# Side-chain swaps in a minibinder against dihydropteroate synthase

The target is dihydropteroate synthase from Bacillota.

Target sequence: MKPSFLDIPDLETAREEIAKVGASPVSIKIMAPKAVFRVIKVYNLSPSAANILKQEMLSKGGEAAVGAQVVNCKQDKTDVILMGTLAQFRKVLKNLKIQPAGLSTLAKELEQLLTNSGTVL

Starting binder sequence: MDPIEILFAEIYALVEILAGKGEKKAKKAKFIYDSLTFLFDYYMRKKANGDDPLDERSQKYLANNLSDMKEYVKELIAS

Every structure and outcome here is a computed prediction, and no binding has been measured.

## Mutant 1: N65D

Asn65, on the binder's third helix, hydrogen-bonds to target Asn51 and rests against target Val71. Swapping it for aspartate gives a predicted loss, so the starting design stays.

The mutant cannot be placed reliably on the target, leaving no new contacts to inspect. Aspartate has nearly the shape of asparagine but is charged and cannot donate a hydrogen bond, which suggests that the neutral amide matters here.

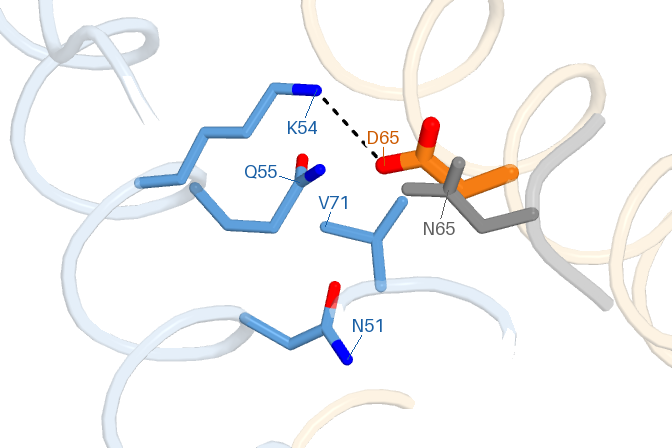
N65D, with the binder's old side chain in gray, its new one in orange, and target Asn51, Lys54, Gln55 and Val71 in blue. Only one of the repeated predictions is pictured each time, with dashes for its possible hydrogen bonds; the text goes by what most predictions agree on, which may be fewer bonds.

## Mutant 2: F31V

On the binder's second helix, valine replaces Phe31, whose ring lies against target Pro47 and Asp76. The mutant is inferior by the score and is dropped.

Its position on the target is again uncertain. Aromatic rings often stack well on proline, and valine is probably too short to cover the same surface.

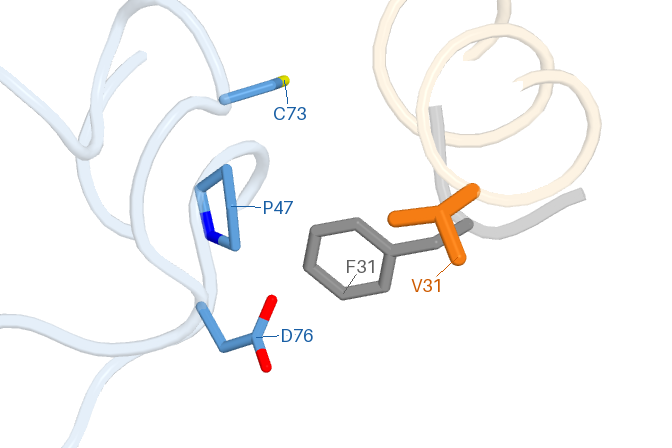
F31V beside target Pro47, Cys73 and Asp76.

## Mutant 3: Y72E

Binder Tyr72, on the third helix, leans on target Cys73 and Lys74. Glutamate in its place brings a predicted loss against the starting design.

No dependable bound arrangement emerges. Although an acid could in principle pair with the lysine, that possibility apparently does not make up for losing the ring's broad surface.

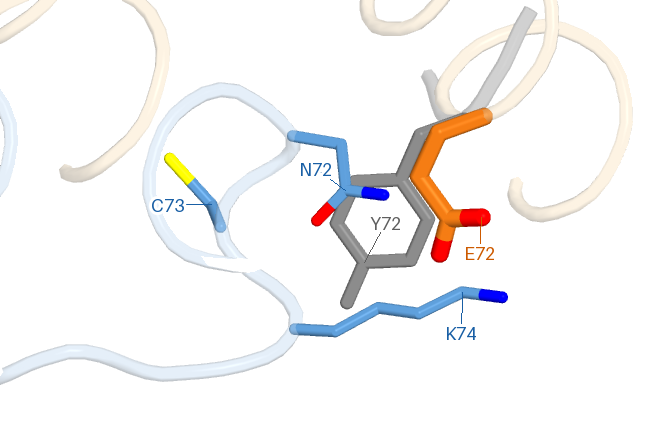
Y72E with target Asn72, Cys73 and Lys74.

## Mutant 4: S35E

Ser35, on the binder's second helix, only grazes target Pro47, Ser48 and Cys73. Changing it to glutamate yields a large predicted gain, and this mutant becomes the best design so far.

Glu35 packs against those same residues and hydrogen-bonds to the side chains of target Ser46 and Ser48 and to the backbone of Ser48. A target helix begins here, and helix starts typically expose backbone NH groups that need partners. The likely benefit is a hydrogen-bond acceptor that reaches farther than serine can.

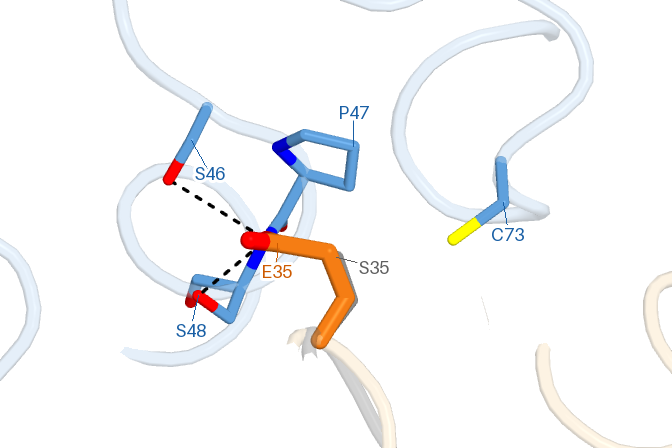
S35E among target Ser46, Pro47, Ser48 and Cys73.

## Mutant 5: E35N

Asparagine now replaces binder Glu35, the hydrogen-bond partner of target Ser46 and Ser48. The score is essentially unchanged, and glutamate is retained.

Asn35 keeps the packing and the bonds to target Ser48 but lacks the bond to Ser46. Elsewhere, binder Leu54 and Ser58 gain contacts with target Gln55. Reaching Ser48 with a polar group seems to matter more than carrying a negative charge.

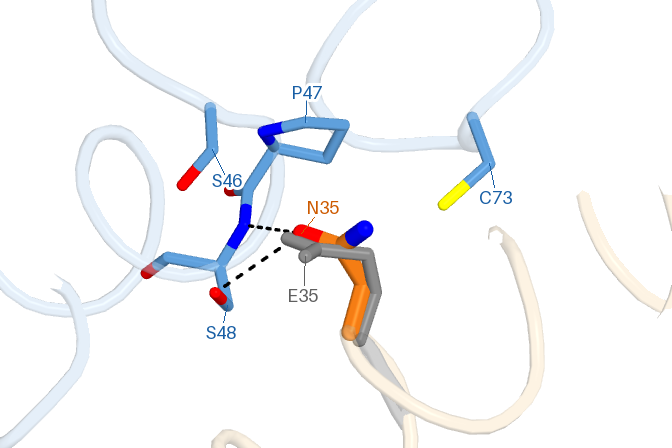
E35N with target Ser46, Pro47, Ser48 and Cys73.

## Mutant 6: R45K

Binder Arg45, on the second helix, hydrogen-bonds to target Gln99. With lysine there, the mutant comes out level with the best design so far and is not adopted.

Lys45 loses that bond and merely brushes target Ile98. The bond probably contributes little, as is common when water can substitute for a polar partner.

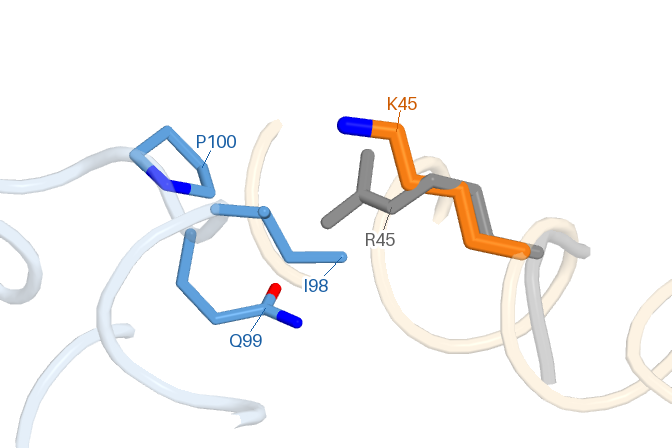
R45K near target Ile98, Gln99 and Pro100.

## Mutant 7: L39Q

This swap puts glutamine in place of Leu39, which sits on the binder's second helix against target Asn51. Neither a gain nor a loss is predicted, so leucine stays.

Gln39 still touches target Asn51, adds a hydrogen bond to it and also meets Ser48, while contacts shift at binder Phe31, Arg57 and Ser58. The new bond may only repay the cost of stripping water from the amide.

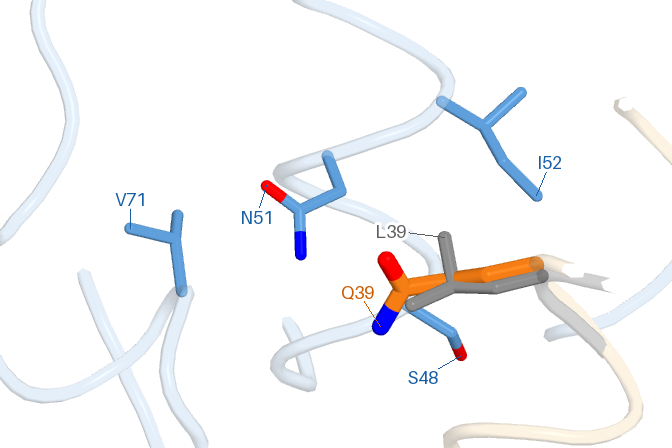
L39Q amid target Ser48, Asn51, Ile52 and Val71.

## Mutant 8: F38I

Phe38, on the binder's second helix, contacts target Ser48, Pro100 and Ala101. The isoleucine mutant is superior by the score, so the best design so far now carries S35E+F38I.

Ile38 keeps only the contact with target Ser48, while binder Phe31 gains one with target Cys73. The contacts do not readily explain the gain. Possibly a less bulky side chain lets the helix settle more comfortably.

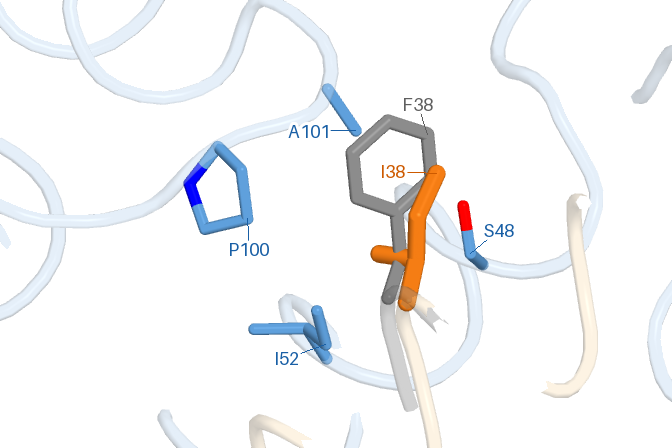
F38I with target Ser48, Ile52, Pro100 and Ala101.

## Mutant 9: I38V

Binder Ile38, resting on target Ser48, is shortened by one carbon to valine. The prediction hardly moves, and isoleucine is carried forward.

Valine makes the same contact. Both residues branch close to the backbone, so a compact, branched hydrophobic group appears sufficient here.

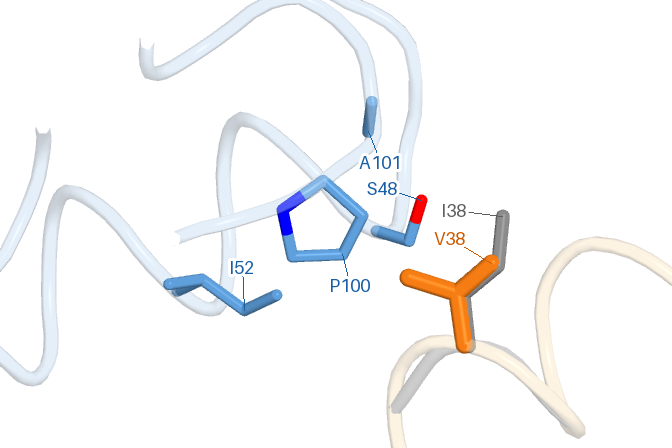
I38V facing target Ser48, Ile52, Pro100 and Ala101.

## Mutant 10: Y72D

Aspartate takes the place of binder Tyr72, which still lies along target Cys73 and Lys74. A predicted loss follows, and tyrosine stays.

Asp72 touches target Lys74 and forms a salt bridge with it, but both this position and binder Glu35 lose their packing against target Cys73. As with glutamate earlier, charge seems a poor substitute for the ring, perhaps because water weakens ion pairs at a protein's surface.

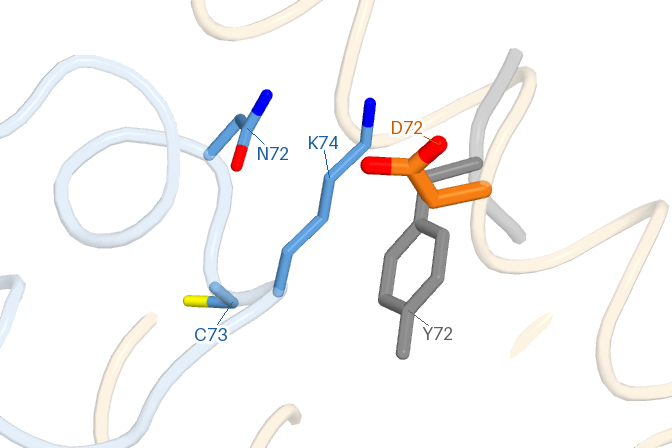
Y72D beside target Asn72, Cys73 and Lys74.

## Mutant 11: L39A

Binder Leu39, the neighbor of target Asn51, is cut back to alanine. By the score, the result is inferior to the best design so far, and it is set aside.

Ala39 scarcely reaches target Asn51, and a backbone hydrogen bond between binder Ser58 and target Gln55 disappears. Since glutamine is tolerated, position 39 probably needs enough length to fill the space, whether polar or not.

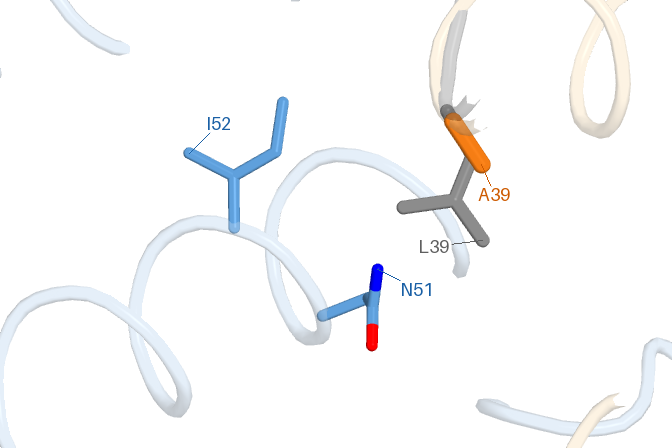
L39A opposite target Asn51 and Ile52.

## Mutant 12: D52L

Asp52, in a binder loop, forms a salt bridge with target Lys60 and a hydrogen bond with Asn95, but also sits near the negative charge of target Glu56. Swapping it for leucine leaves the score about where it was, so aspartate remains.

Leu52 has no lasting contact with the target. Among other shifts, binder Asp55 meets target Ser59 and binder Tyr42 loses touch with target Gln55. Removing attraction and repulsion together may roughly cancel out.

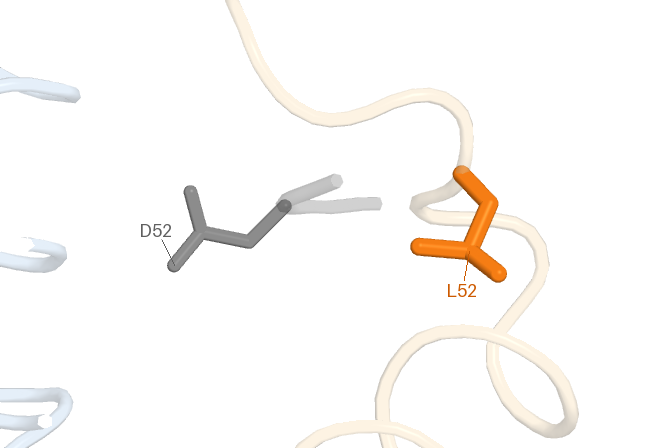
D52L, with the old binder superimposed on the new pose and no target residue near enough to draw.

## Mutant 13: Y72F

Phenylalanine removes just the hydroxyl from binder Tyr72, whose side chain covers target Cys73 and Lys74. The two designs are about even by the score, and tyrosine is kept.

Phe72 preserves the same contacts. Read alongside the acidic swaps, this points to the aromatic ring as the useful part.

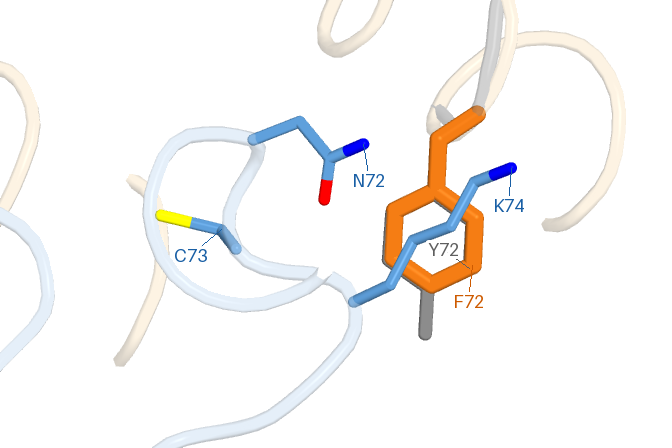
Y72F against target Asn72, Cys73 and Lys74.

## Mutant 14: Y61N

Tyr61, on the binder's third helix, rests on target Lys54. Asparagine here produces a predicted gain, making S35E+F38I+Y61N the best design so far.

Asn61 holds the contact with target Lys54, adds one with Leu58 and hydrogen-bonds to Gln55. Nearby, binder Ser58 loses a backbone hydrogen bond with target Gln55 but now packs against that residue and bonds to Ser59. The smaller polar side chain plausibly lets the binder and target helices fit more closely.

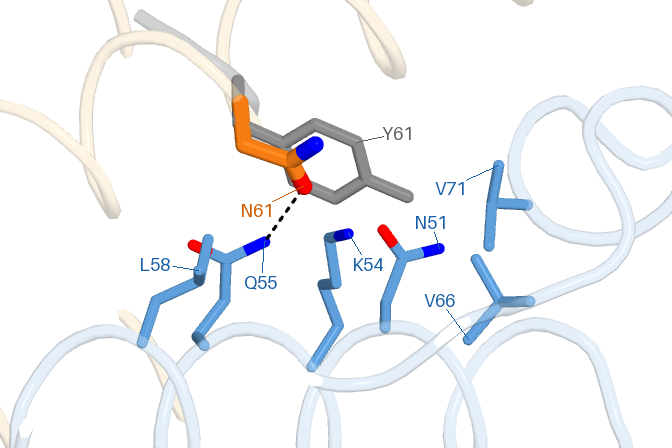
Y61N surrounded by target residues including Lys54, Gln55 and Leu58.

## Mutant 15: E35N

In this updated binder, Glu35 bonds to target Ser46 and Ser48 and touches Pro47 and Cys73. Asparagine again makes no appreciable difference to the prediction, and glutamate stays.

Asn35 bonds to the side chain and backbone of target Ser48, though not to Ser46. The same result in a different background strengthens the inference that Ser48 is the important partner.

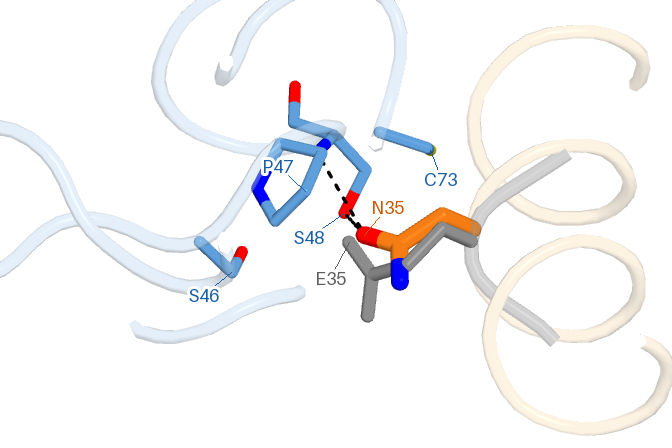
E35N next to target Ser46, Pro47, Ser48 and Cys73.

## Mutant 16: Y72D

With Asn61 now in the binder, aspartate once more replaces Tyr72 at its contact with target Cys73 and Lys74. The swap registers as a predicted loss and is discarded.

Asp72 forms a salt bridge with target Lys74 and a hydrogen bond with target Asn72, yet leaves Cys73. Binder Glu35 also loses target Ser46 and Cys73, and binder Asp68 loses target Asn72. New polar contacts apparently cannot offset the packing lost along this loop.

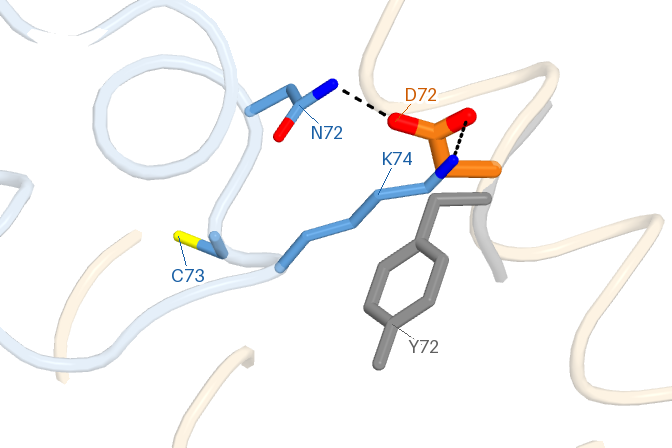
Y72D shown with target Asn72, Cys73 and Lys74.

## Mutant 17: S58A

Ser58, on the binder's third helix, touches target Gln55 and hydrogen-bonds to the backbones of Gln55 and Ser59 and to the Ser59 side chain. Alanine scores about the same, so serine is retained.

Ala58 keeps only the packing, while binder Asp55 picks up contact and a backbone hydrogen bond with target Ser59. Either the hydroxyl's bonds are worth little or the neighbor compensates.

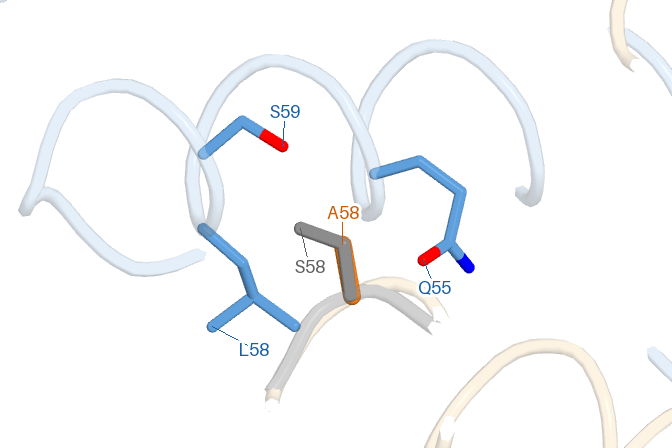
S58A near target Gln55, Leu58 and Ser59.

## Mutant 18: F40Y

Phe40, on the binder's second helix, makes no persistent contact with the target. Its swap to tyrosine is neutral by the score and is not taken up.

Tyr40 does not engage the target either, so the added hydroxyl presumably has nothing to offer the interface.

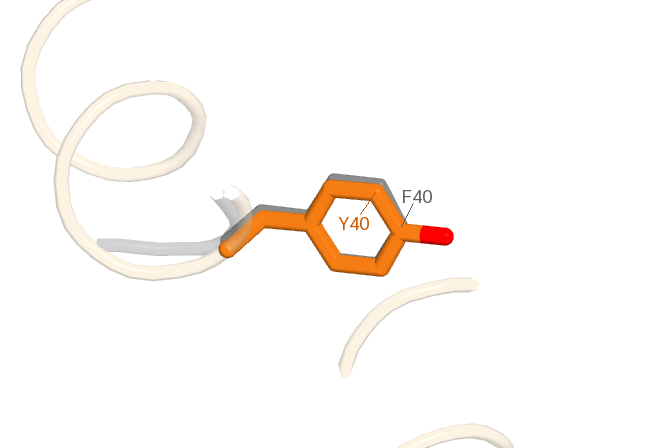
F40Y, with no target residue close enough to be shown.

## The best design and what the target wants

The overall best design carries S35E+F38I+Y61N. It shows a large predicted gain over the start, and its interface is modelled with confidence.

Final binder sequence: MDPIEILFAEIYALVEILAGKGEKKAKKAKFIYDELTILFDYYMRKKANGDDPLDERSQKNLANNLSDMKEYVKELIAS

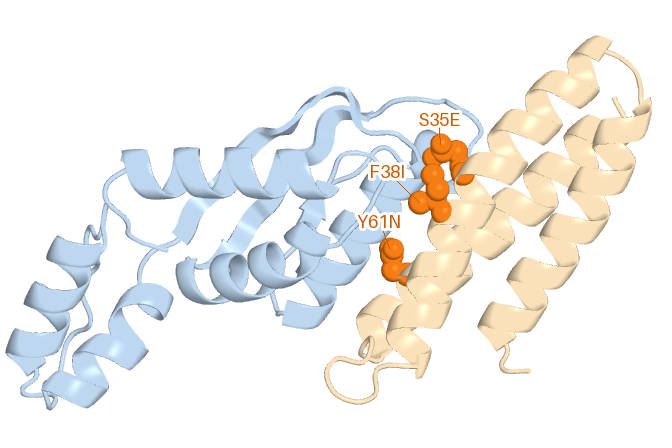
The whole final complex, with the target in pale blue, the binder in pale orange and the side chains that differ from the start as orange spheres.

On the binder's second helix, the predictions favor glutamate or asparagine at position 35, long enough to hydrogen-bond with target Ser48. They prefer phenylalanine to valine at 31, against target Pro47, and a compact isoleucine or valine at 38. Position 39 does best with the reach of leucine or glutamine toward target Asn51.

On the third helix, they favor asparagine at 61, facing target Gln55, and at 65, facing target Asn51, along with an aromatic ring at 72 over target Cys73 and Lys74. Binder positions 40, 45, 52 and 58 each tolerate the one swap tried. Binder Tyr42 lies across target Ile52, Gln55, Glu56 and Gln99, but no mutant tests its importance.

The predictions argue against short side chains at binder positions 31 and 39, the original bulky rings at 38 and 61, and acids at 65 and 72, even where an acid gains a salt bridge.